# Reading a Binder Interface: A HEAT Repeat Domain-Containing Protein from Bacteria

The target is a bacterial HEAT repeat domain-containing protein, possibly one domain of it. HEAT repeats are pairs of helices stacked side by side. Everything here, structures and outcomes alike, is computed; nothing has been measured at the bench.

Target sequence: MTIIDKLATSLHRKDEGPNQELAKEIANRDDRAAVKELVDNLHHSDKNIQSDCIKVLYEIGDLQPSLIAEYIQEFVAMLDHKNNRLVWGL

The binder is a 68-residue minibinder. Position 1 lies in a loop, positions 19 to 30 fall in its second helix, and positions 42 to 57 fall in its third.

Starting design: MTIDEFFTLFGDPDTAREKVIELMEEVREKLKDIDPDDDDDENAYKIYKIIEPWGTNLMEEIDAKEGE

Predicted starting complex, target first:
């Protein structure tokens, strides 16, 4: 079972409950592998999965910012691929 | 990027603070051109929501180190 299988979309839910519970579990366990899996799926072809990954990462960042800090460059890159790679060190 | 890595890149708290402010302003400017009815733009708003708490926490930690 992957982290993707626990997302609201994968559970056929329309509410944020599953995403919020998943974020709490990941933050409480300091589960860095789960965070990487969510980040790896930020370009998922299914927009609902992509959106849920973003929502879970948002909740994790609110609970334990240190878990997502190393991926901040990936988040910035998603906003605009045309920007120069600055002091972020990509 | 961790806060320690961020300080290593920019050297001092004043420079680090300026860079965070510049990044957050650049992100906000990108959002002003975004069409809220576009699915890709919805994801941009959510990505901003991830970056905003990180930027806020970084500003707070920079201020705390400077206040010591």

How does it sit on the target? The model cannot say with confidence, so no starting contact can be trusted. This design is the first incumbent. Each round mutates the incumbent, and a mutation is kept only if the prediction improves.

## 1. Lysine 19 and alanine 44

Two mutations arrive together: lysine 19 to phenylalanine on helix 2, and alanine 44 to asparagine on helix 3. Neither old residue has a dependable contact. What does a ring at one site and an amide at the other do?

Prediction: predicted affinity rises, and the pair becomes the new incumbent. Phe19 now lightly touches the target's Arg85 and Leu86, while Asn44 grazes Met78 and Leu79. The aromatic ring probably suits Leu86 better than a charged lysine does, though the two mutations cannot be separated.

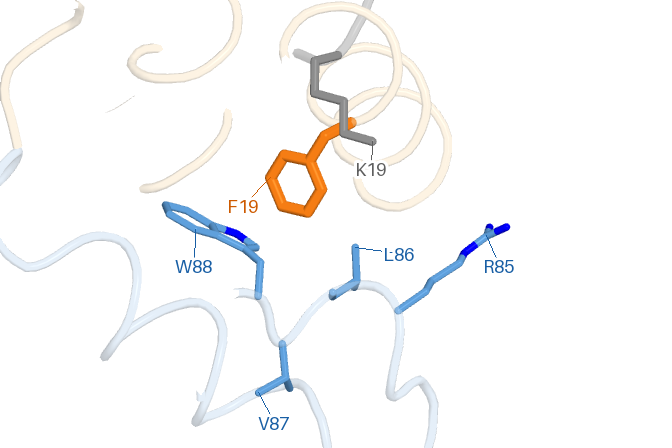
Lysine 19 to phenylalanine, with the old side chain in gray, the new one in orange and the target's Arg85, Leu86, Val87 and Trp88 in blue. Here and below, any dashes link polar atoms that lie close in one sampled model; a bond that most other predictions lack is treated as absent in the text.

## 2. Asparagine 43 and isoleucine 51

On helix 3, Asn43 hydrogen-bonds to the target's Ser51 and rests against Ser51 and Ile54. Ile51 sits against Ile72, Phe75 and Val76. Now try asparagine 43 to aspartate and isoleucine 51 to tyrosine. Can this surface take a charge and a bulkier, more polar ring?

Prediction: the modelled interface deteriorates, and the incumbent stays. The model no longer settles on a placement, so there are no new contacts to read. One plausible reason is that tyrosine's size and hydroxyl fit poorly where isoleucine met nonpolar side chains.

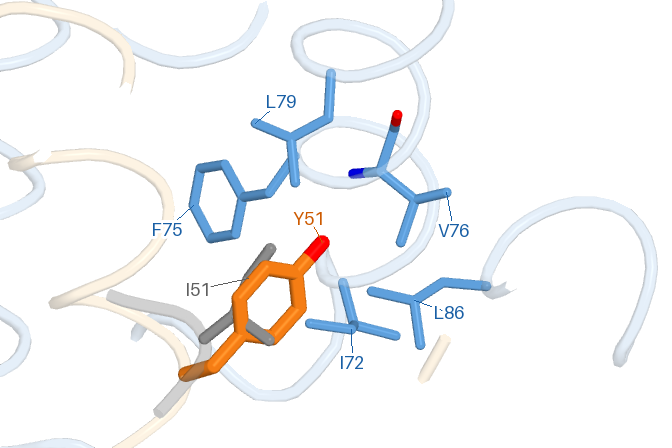
Isoleucine 51 to tyrosine, shown with the target's Ile72, Phe75, Val76, Leu79 and Leu86.

## 3. Glutamate 26, asparagine 43 and tryptophan 54

Three mutations this time: glutamate 26 to alanine, asparagine 43 to phenylalanine, and tryptophan 54 to tyrosine. Glu26, on helix 2, forms a salt bridge with the target's Arg85. Asn43 holds Ser51 and Ile54 as before, and Trp54 covers Ala69 and Ile72. Which matters more, the polar links or extra ring surface?

Prediction: this is a poorer predicted binder, and nothing is carried forward. The confident placement is lost again. Alanine cannot form the salt bridge and phenylalanine cannot replace asparagine's side-chain hydrogen bond, which may contribute, but the three effects remain tangled.

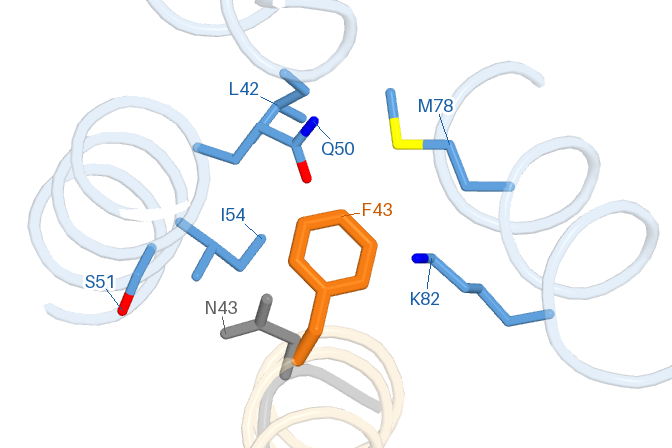
Asparagine 43 to phenylalanine, shown with the target's Leu42, Gln50, Ser51, Ile54, Met78 and Lys82.

## 4. Tyrosine 48 and lysine 49

These neighbours on helix 3 touch different target residues: Tyr48 lies against Leu79, and Lys49 against Tyr58. The mutations are tyrosine 48 to lysine and lysine 49 to leucine. What if the charge moves one position along the helix?

Prediction: predicted affinity falls, so the incumbent is unchanged. No reliable contacts remain to compare. A charged lysine is probably a weak partner for nonpolar Leu79; whether leucine 49 also does harm cannot be told.

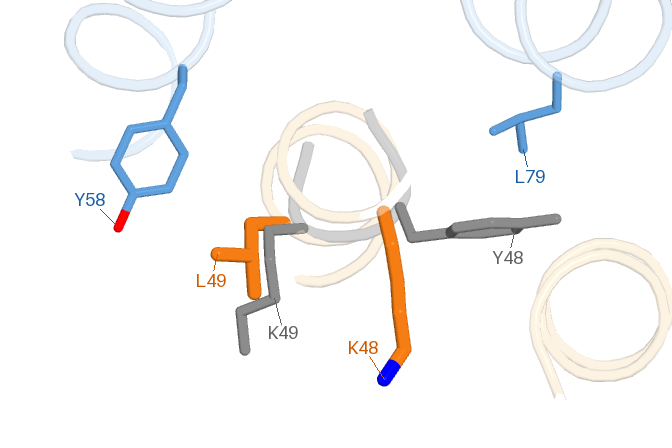
Lysine 49 to leucine and tyrosine 48 to lysine, shown with the target's Tyr58 and Leu79.

## 5. Proline 53

Pro53 is on helix 3 and has no lasting contact with the target. A single mutation, proline 53 to isoleucine, puts a larger nonpolar side chain there. Does it find anything to hold?

Prediction: the modelled interface improves, and isoleucine 53 joins the incumbent. It reaches the target's Tyr58, Gly61, Asp62 and Pro65. Elsewhere, Phe19 gains Leu90, Asn57 gains Pro65, and Trp54's side chain hydrogen-bonds to the backbone of Ala69. Met1 loses a backbone hydrogen bond with Ala69, and Ile51 loses Phe75. The likely reason is new nonpolar contact, and here the credit belongs to one mutation.

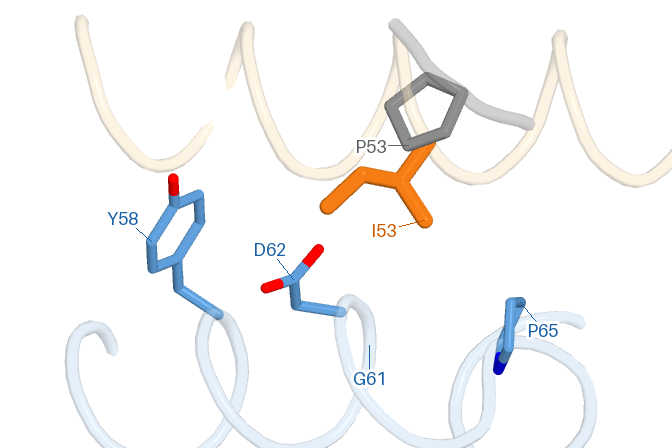
Proline 53 to isoleucine, shown with the target's Tyr58, Gly61, Asp62 and Pro65.

## 6. Glutamate 26 and valine 27

In the current model Glu26 leans on the target's Leu86, and Val27 only brushes it. The mutations are glutamate 26 to arginine and valine 27 to proline, both on helix 2. Can the helix absorb a reversed charge and a proline?

Prediction: predicted affinity decreases, and both are dropped. Neither new residue keeps a lasting contact, and nearby Leu23 also loses Leu86. Proline commonly disturbs helices, and arginine places positive charge near the target's Arg85; either could be responsible.

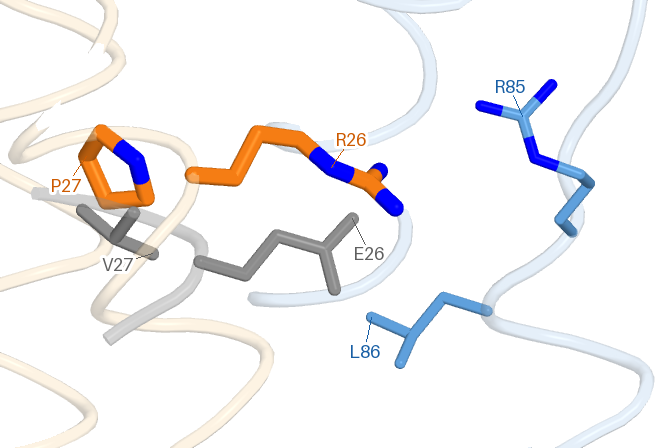
Glutamate 26 to arginine and valine 27 to proline, shown with the target's Arg85 and Leu86.

## 7. Isoleucine 47

Ile47, on helix 3, touches four target residues: Ile54, Phe75, Met78 and Leu79. Isoleucine 47 to leucine keeps the size and the nonpolar character and changes only the branching. Is that enough to matter?

Prediction: predicted affinity holds steady, and the incumbent keeps isoleucine. Leucine touches the same four residues. Two nonpolar side chains of equal size are probably interchangeable here.

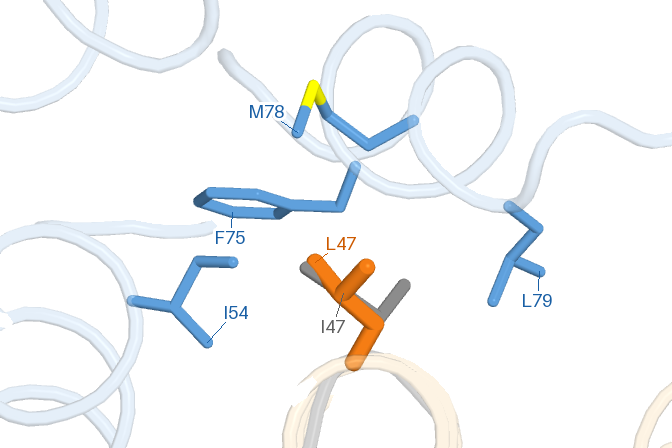
Isoleucine 47 to leucine, shown with the target's Ile54, Phe75, Met78 and Leu79.

## 8. Lysine 30 and isoleucine 50

Lys30, on helix 2, makes only slight contact with the target's Asn83. Ile50, on helix 3, nestles against Leu57, Tyr58 and Phe75. The mutations are lysine 30 to glutamine and isoleucine 50 to tryptophan. Does a much larger ring find more to hold?

Prediction: this is a far poorer predicted binder, and the incumbent stands. The model loses its confident placement altogether. Tryptophan is probably too big for the space isoleucine fills, though glutamine 30 changes alongside it.

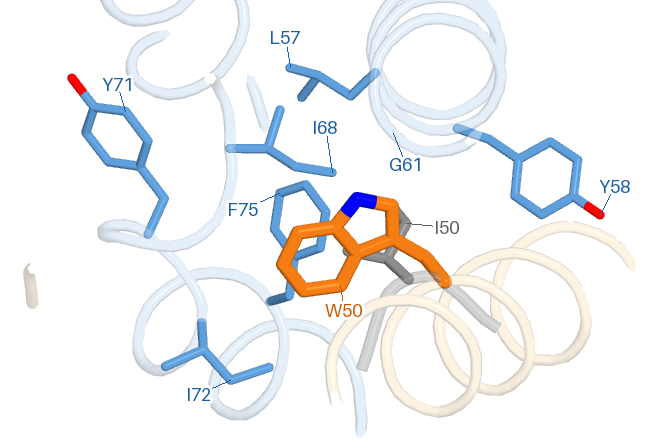
Isoleucine 50 to tryptophan, shown with the target's Leu57, Tyr58, Gly61, Ile68, Tyr71, Ile72 and Phe75.

## 9. Lysine 46 and asparagine 57

Both positions are on helix 3. Lys46 lies along the target's Ile54 and Lys55; Asn57 rests on Pro65. The mutations are lysine 46 to leucine and asparagine 57 to tyrosine. What follows when a charge and an amide give way to leucine and an aromatic ring?

Prediction: predicted affinity increases, and both mutations enter the incumbent. Leu46 keeps its contacts and adds Tyr58. Tyr57 keeps Pro65 and adds Ser66 and Ala69. Met1 gains Gln73, while Ile53 gives up Pro65. Greater nonpolar contact is the likely reason, with the shares of the two unknown.

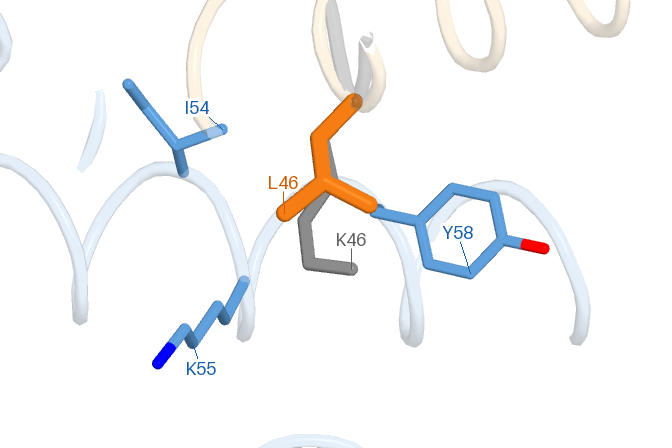
Lysine 46 to leucine, shown with the target's Ile54, Lys55 and Tyr58.

## 10. Methionine 1 and asparagine 43

Met1, in the opening loop, shares a backbone hydrogen bond with the target's Glu70 and touches Gln73. Asn43 still bonds to Ser51 and rests on Ser51 and Ile54. Now come methionine 1 to glutamine and asparagine 43 to tyrosine. Can tyrosine, which can also hydrogen-bond, stand in for asparagine?

Prediction: the result is a poorer predicted binder, and neither mutation is kept. Gln1 holds nothing lasting. Tyr43's side chain bonds to the backbone of Leu42 and touches Gln50, Ile54 and Met78, but Ser51 is lost. Glu42 gains a salt bridge with Lys55 and Ile50 gains Ile54, while Phe19 loses Gly89 and Ile53 loses Asp62. Tyrosine's larger size may be what displaces the Ser51 contact.

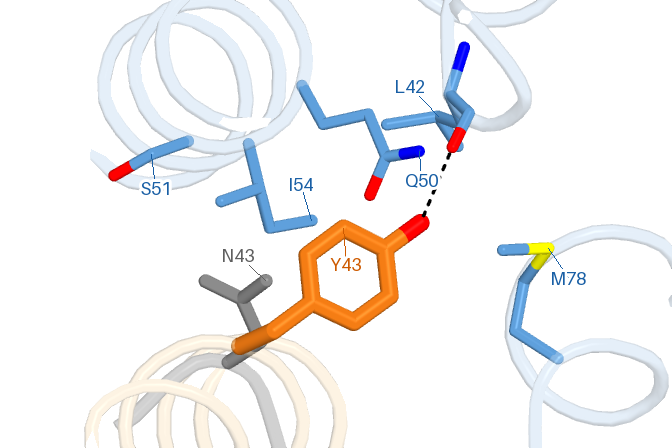
Asparagine 43 to tyrosine, shown with the target's Leu42, Gln50, Ser51, Ile54 and Met78.

## 11. Tyrosine 48 and isoleucine 50

Tyr48 touches the target's Leu79 and Leu86; Ile50 touches Leu57, Tyr58 and Phe75. The mutations are tyrosine 48 to phenylalanine, which removes a hydroxyl, and isoleucine 50 to tyrosine, which adds a ring and a hydroxyl. How does the pair fare?

Prediction: predicted affinity is lower, and the incumbent remains. Phe48 keeps both leucines. Tyr50 keeps Phe75, gains Ile68 along with a side-chain hydrogen bond to its backbone, and loses Leu57 and Tyr58. Lys30 gains a hydrogen bond to Asn83, and Glu42 a salt bridge with Lys55. The larger ring at 50 probably costs more contact than its new bond repays.

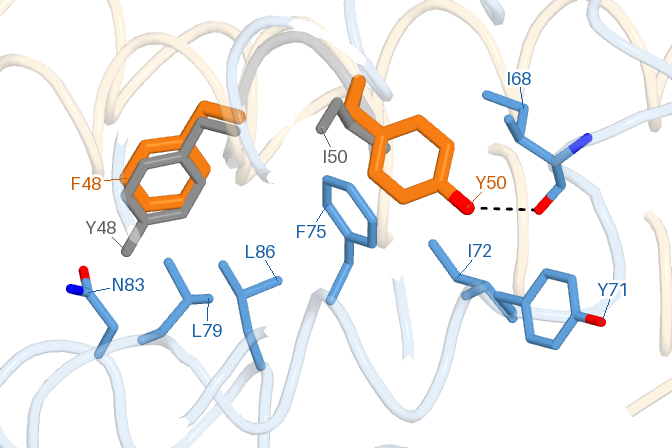
Isoleucine 50 to tyrosine and tyrosine 48 to phenylalanine, shown with the target's Ile68, Tyr71, Ile72, Phe75, Leu79, Asn83 and Leu86.

## 12. Phenylalanine 19 and glutamate 22

On helix 2, Phe19 lies against the target's Gly89 and Leu90, and Glu22 makes a salt bridge with Arg85. The mutations are phenylalanine 19 to isoleucine and glutamate 22 to serine. How much do these contacts count for?

Prediction: there is almost no change, and the incumbent is kept. Neither replacement makes a lasting contact. The lost contacts perhaps contribute little, although opposing effects could also cancel.

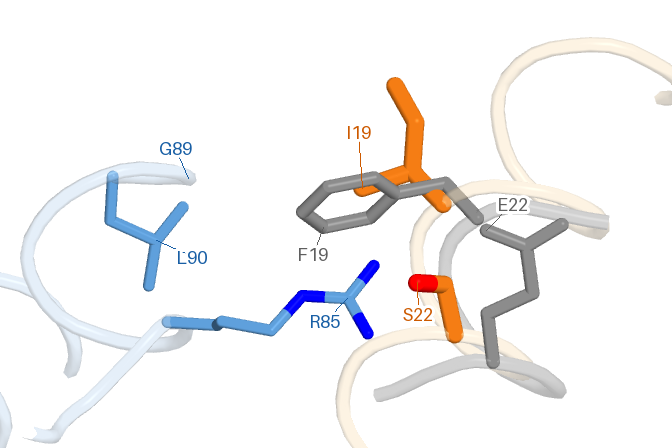
Phenylalanine 19 to isoleucine and glutamate 22 to serine, shown with the target's Arg85, Gly89 and Leu90.

## 13. Leucine 23 and valine 27

Leu23 and Val27, both on helix 2, share the target's Leu86. The mutations are leucine 23 to tyrosine and valine 27 to methionine. Do larger side chains pay off at this edge?

Prediction: predicted affinity barely moves, and neither is carried forward. Tyr23 keeps Leu86 and adds contact and a hydrogen bond with Asn84; Met27 swaps Leu86 for His81. Leu9 gains Leu90, Phe19 trades Gly89 for Leu86, and Glu42 gains a salt bridge with Lys55, but Trp54 loses its bond to the Ala69 backbone. Gains and losses may roughly balance.

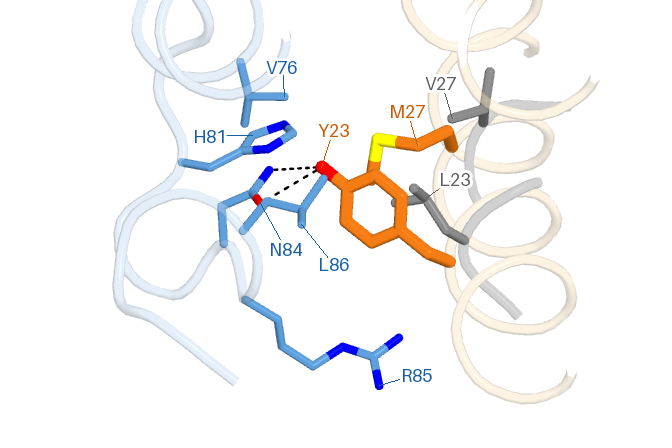
Leucine 23 to tyrosine and valine 27 to methionine, shown with the target's Val76, His81, Asn84, Arg85 and Leu86.

## 14. Valine 27 and isoleucine 47

Val27 touches the target's Leu86, and Ile47 still covers Ile54, Phe75, Met78 and Leu79. The mutations are valine 27 to alanine and, once more, isoleucine 47 to leucine. What does trimming helix 2 do in this company?

Prediction: this is a better predicted binder, and both mutations are kept. Yet Ala27 holds nothing, Leu47 repeats isoleucine's contacts, Ile50 loses Leu57 and Ile51 loses Ile72. The contacts do not explain the gain. Leucine 47 alone changes little in an earlier incumbent, which hints at alanine 27 without proving it.

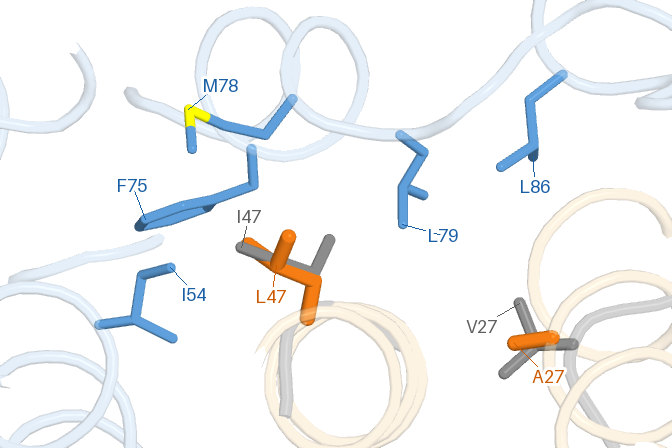
Isoleucine 47 to leucine and valine 27 to alanine, shown with the target's Ile54, Phe75, Met78, Leu79 and Leu86.

## 15. Tyrosine 48 and isoleucine 50

Tyr48 rests on the target's Leu79, and Ile50 on Tyr58 and Phe75. The mutations are tyrosine 48 to serine and isoleucine 50 to methionine. Can a flexible nonpolar chain at 50 make up for a small polar one at 48?

Prediction: the modelled interface deteriorates, and the incumbent holds. Met50 keeps its contacts and adds Leu57, and Lys30 gains Leu79, but Ser48 scarcely meets Leu79. Serine's small, polar side chain is the likelier weakness, though the pair is not separated.

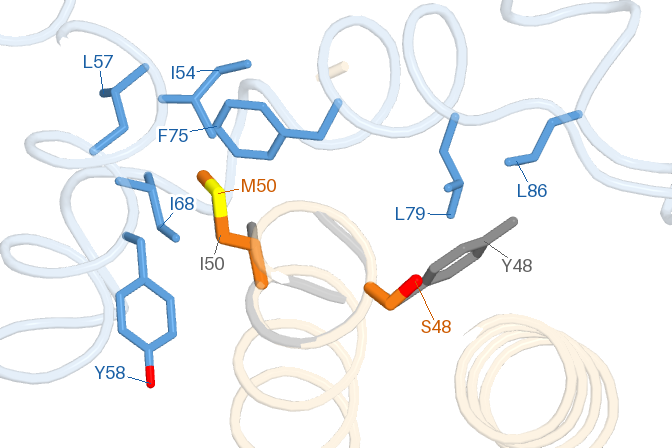
Isoleucine 50 to methionine and tyrosine 48 to serine, shown with the target's Ile54, Leu57, Tyr58, Ile68, Phe75, Leu79 and Leu86.

## 16. Phenylalanine 19, leucine 23 and glutamate 42

Phe19 touches the target's Gly89, Leu23 touches Leu86, and Glu42, on helix 3, forms a salt bridge with Lys55. The mutations are phenylalanine 19 to methionine, leucine 23 to valine, and glutamate 42 to phenylalanine. Is a salt bridge worth more than a ring?

Prediction: predicted affinity is higher, and all three mutations enter the incumbent. Met19 has no lasting contact, Val23 touches Leu86 and Leu90, and Phe42 lies against Lys55. Ile51 regains Ile72, while Trp54 loses its bond to the Ala69 backbone. Added nonpolar contact at 23 may help, but no mutation can claim the gain alone.

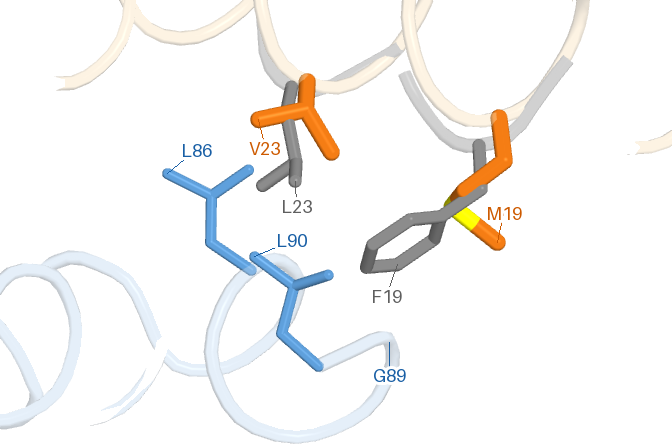
Leucine 23 to valine and phenylalanine 19 to methionine, shown with the target's Leu86, Gly89 and Leu90.

## What this target wants from a binder

The last incumbent is the overall best, a far better predicted binder than the starting design, with a confident modelled placement.

Final design: MTIDEFFTLFGDPDTAREMVIEVMEEAREKLKDIDPDDDDDFNNYLLYKIIEIWGTYLMEEIDAKEGE

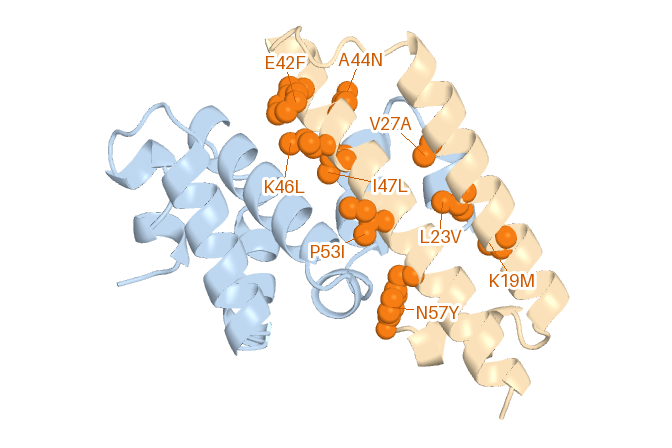
The whole final complex, with the target in pale blue, the binder in pale orange and the side chains that differ from the start as orange spheres.

The predictions favor a mostly nonpolar helix 3. Leucine 46 and leucine 47 cover the target's Ile54, with 46 also on Lys55 and Tyr58, and 47 on Phe75, Met78 and Leu79; isoleucine serves about as well at 47. Isoleucine 50 meets Leu57, Tyr58 and Phe75, and isoleucine 51 meets Ile72 and Val76. Isoleucine 53 has the clearest support, since it is tested alone. Tryptophan 54 and tyrosine 57 cover the stretch around Ala69.

Polar side chains still have a place. Asparagine 43 bonds to Ser51, and every round that replaces it, with aspartate, phenylalanine or tyrosine, is predicted to be worse, always alongside other mutations. Tyrosine 48 is likewise best left alone: lysine, phenylalanine and serine all appear in losing pairs.

Helix 2 is more forgiving at 19, 23 and 27, though proline at 27 appears in a losing pair. Glutamate 26 seems worth keeping, as alanine and arginine both coincide with losses.

What should a designer avoid? The predictions advise against large rings at 50 and 51, and charge where the target offers leucine. Most of these mutations travel in company, so treat each as a lead to test singly.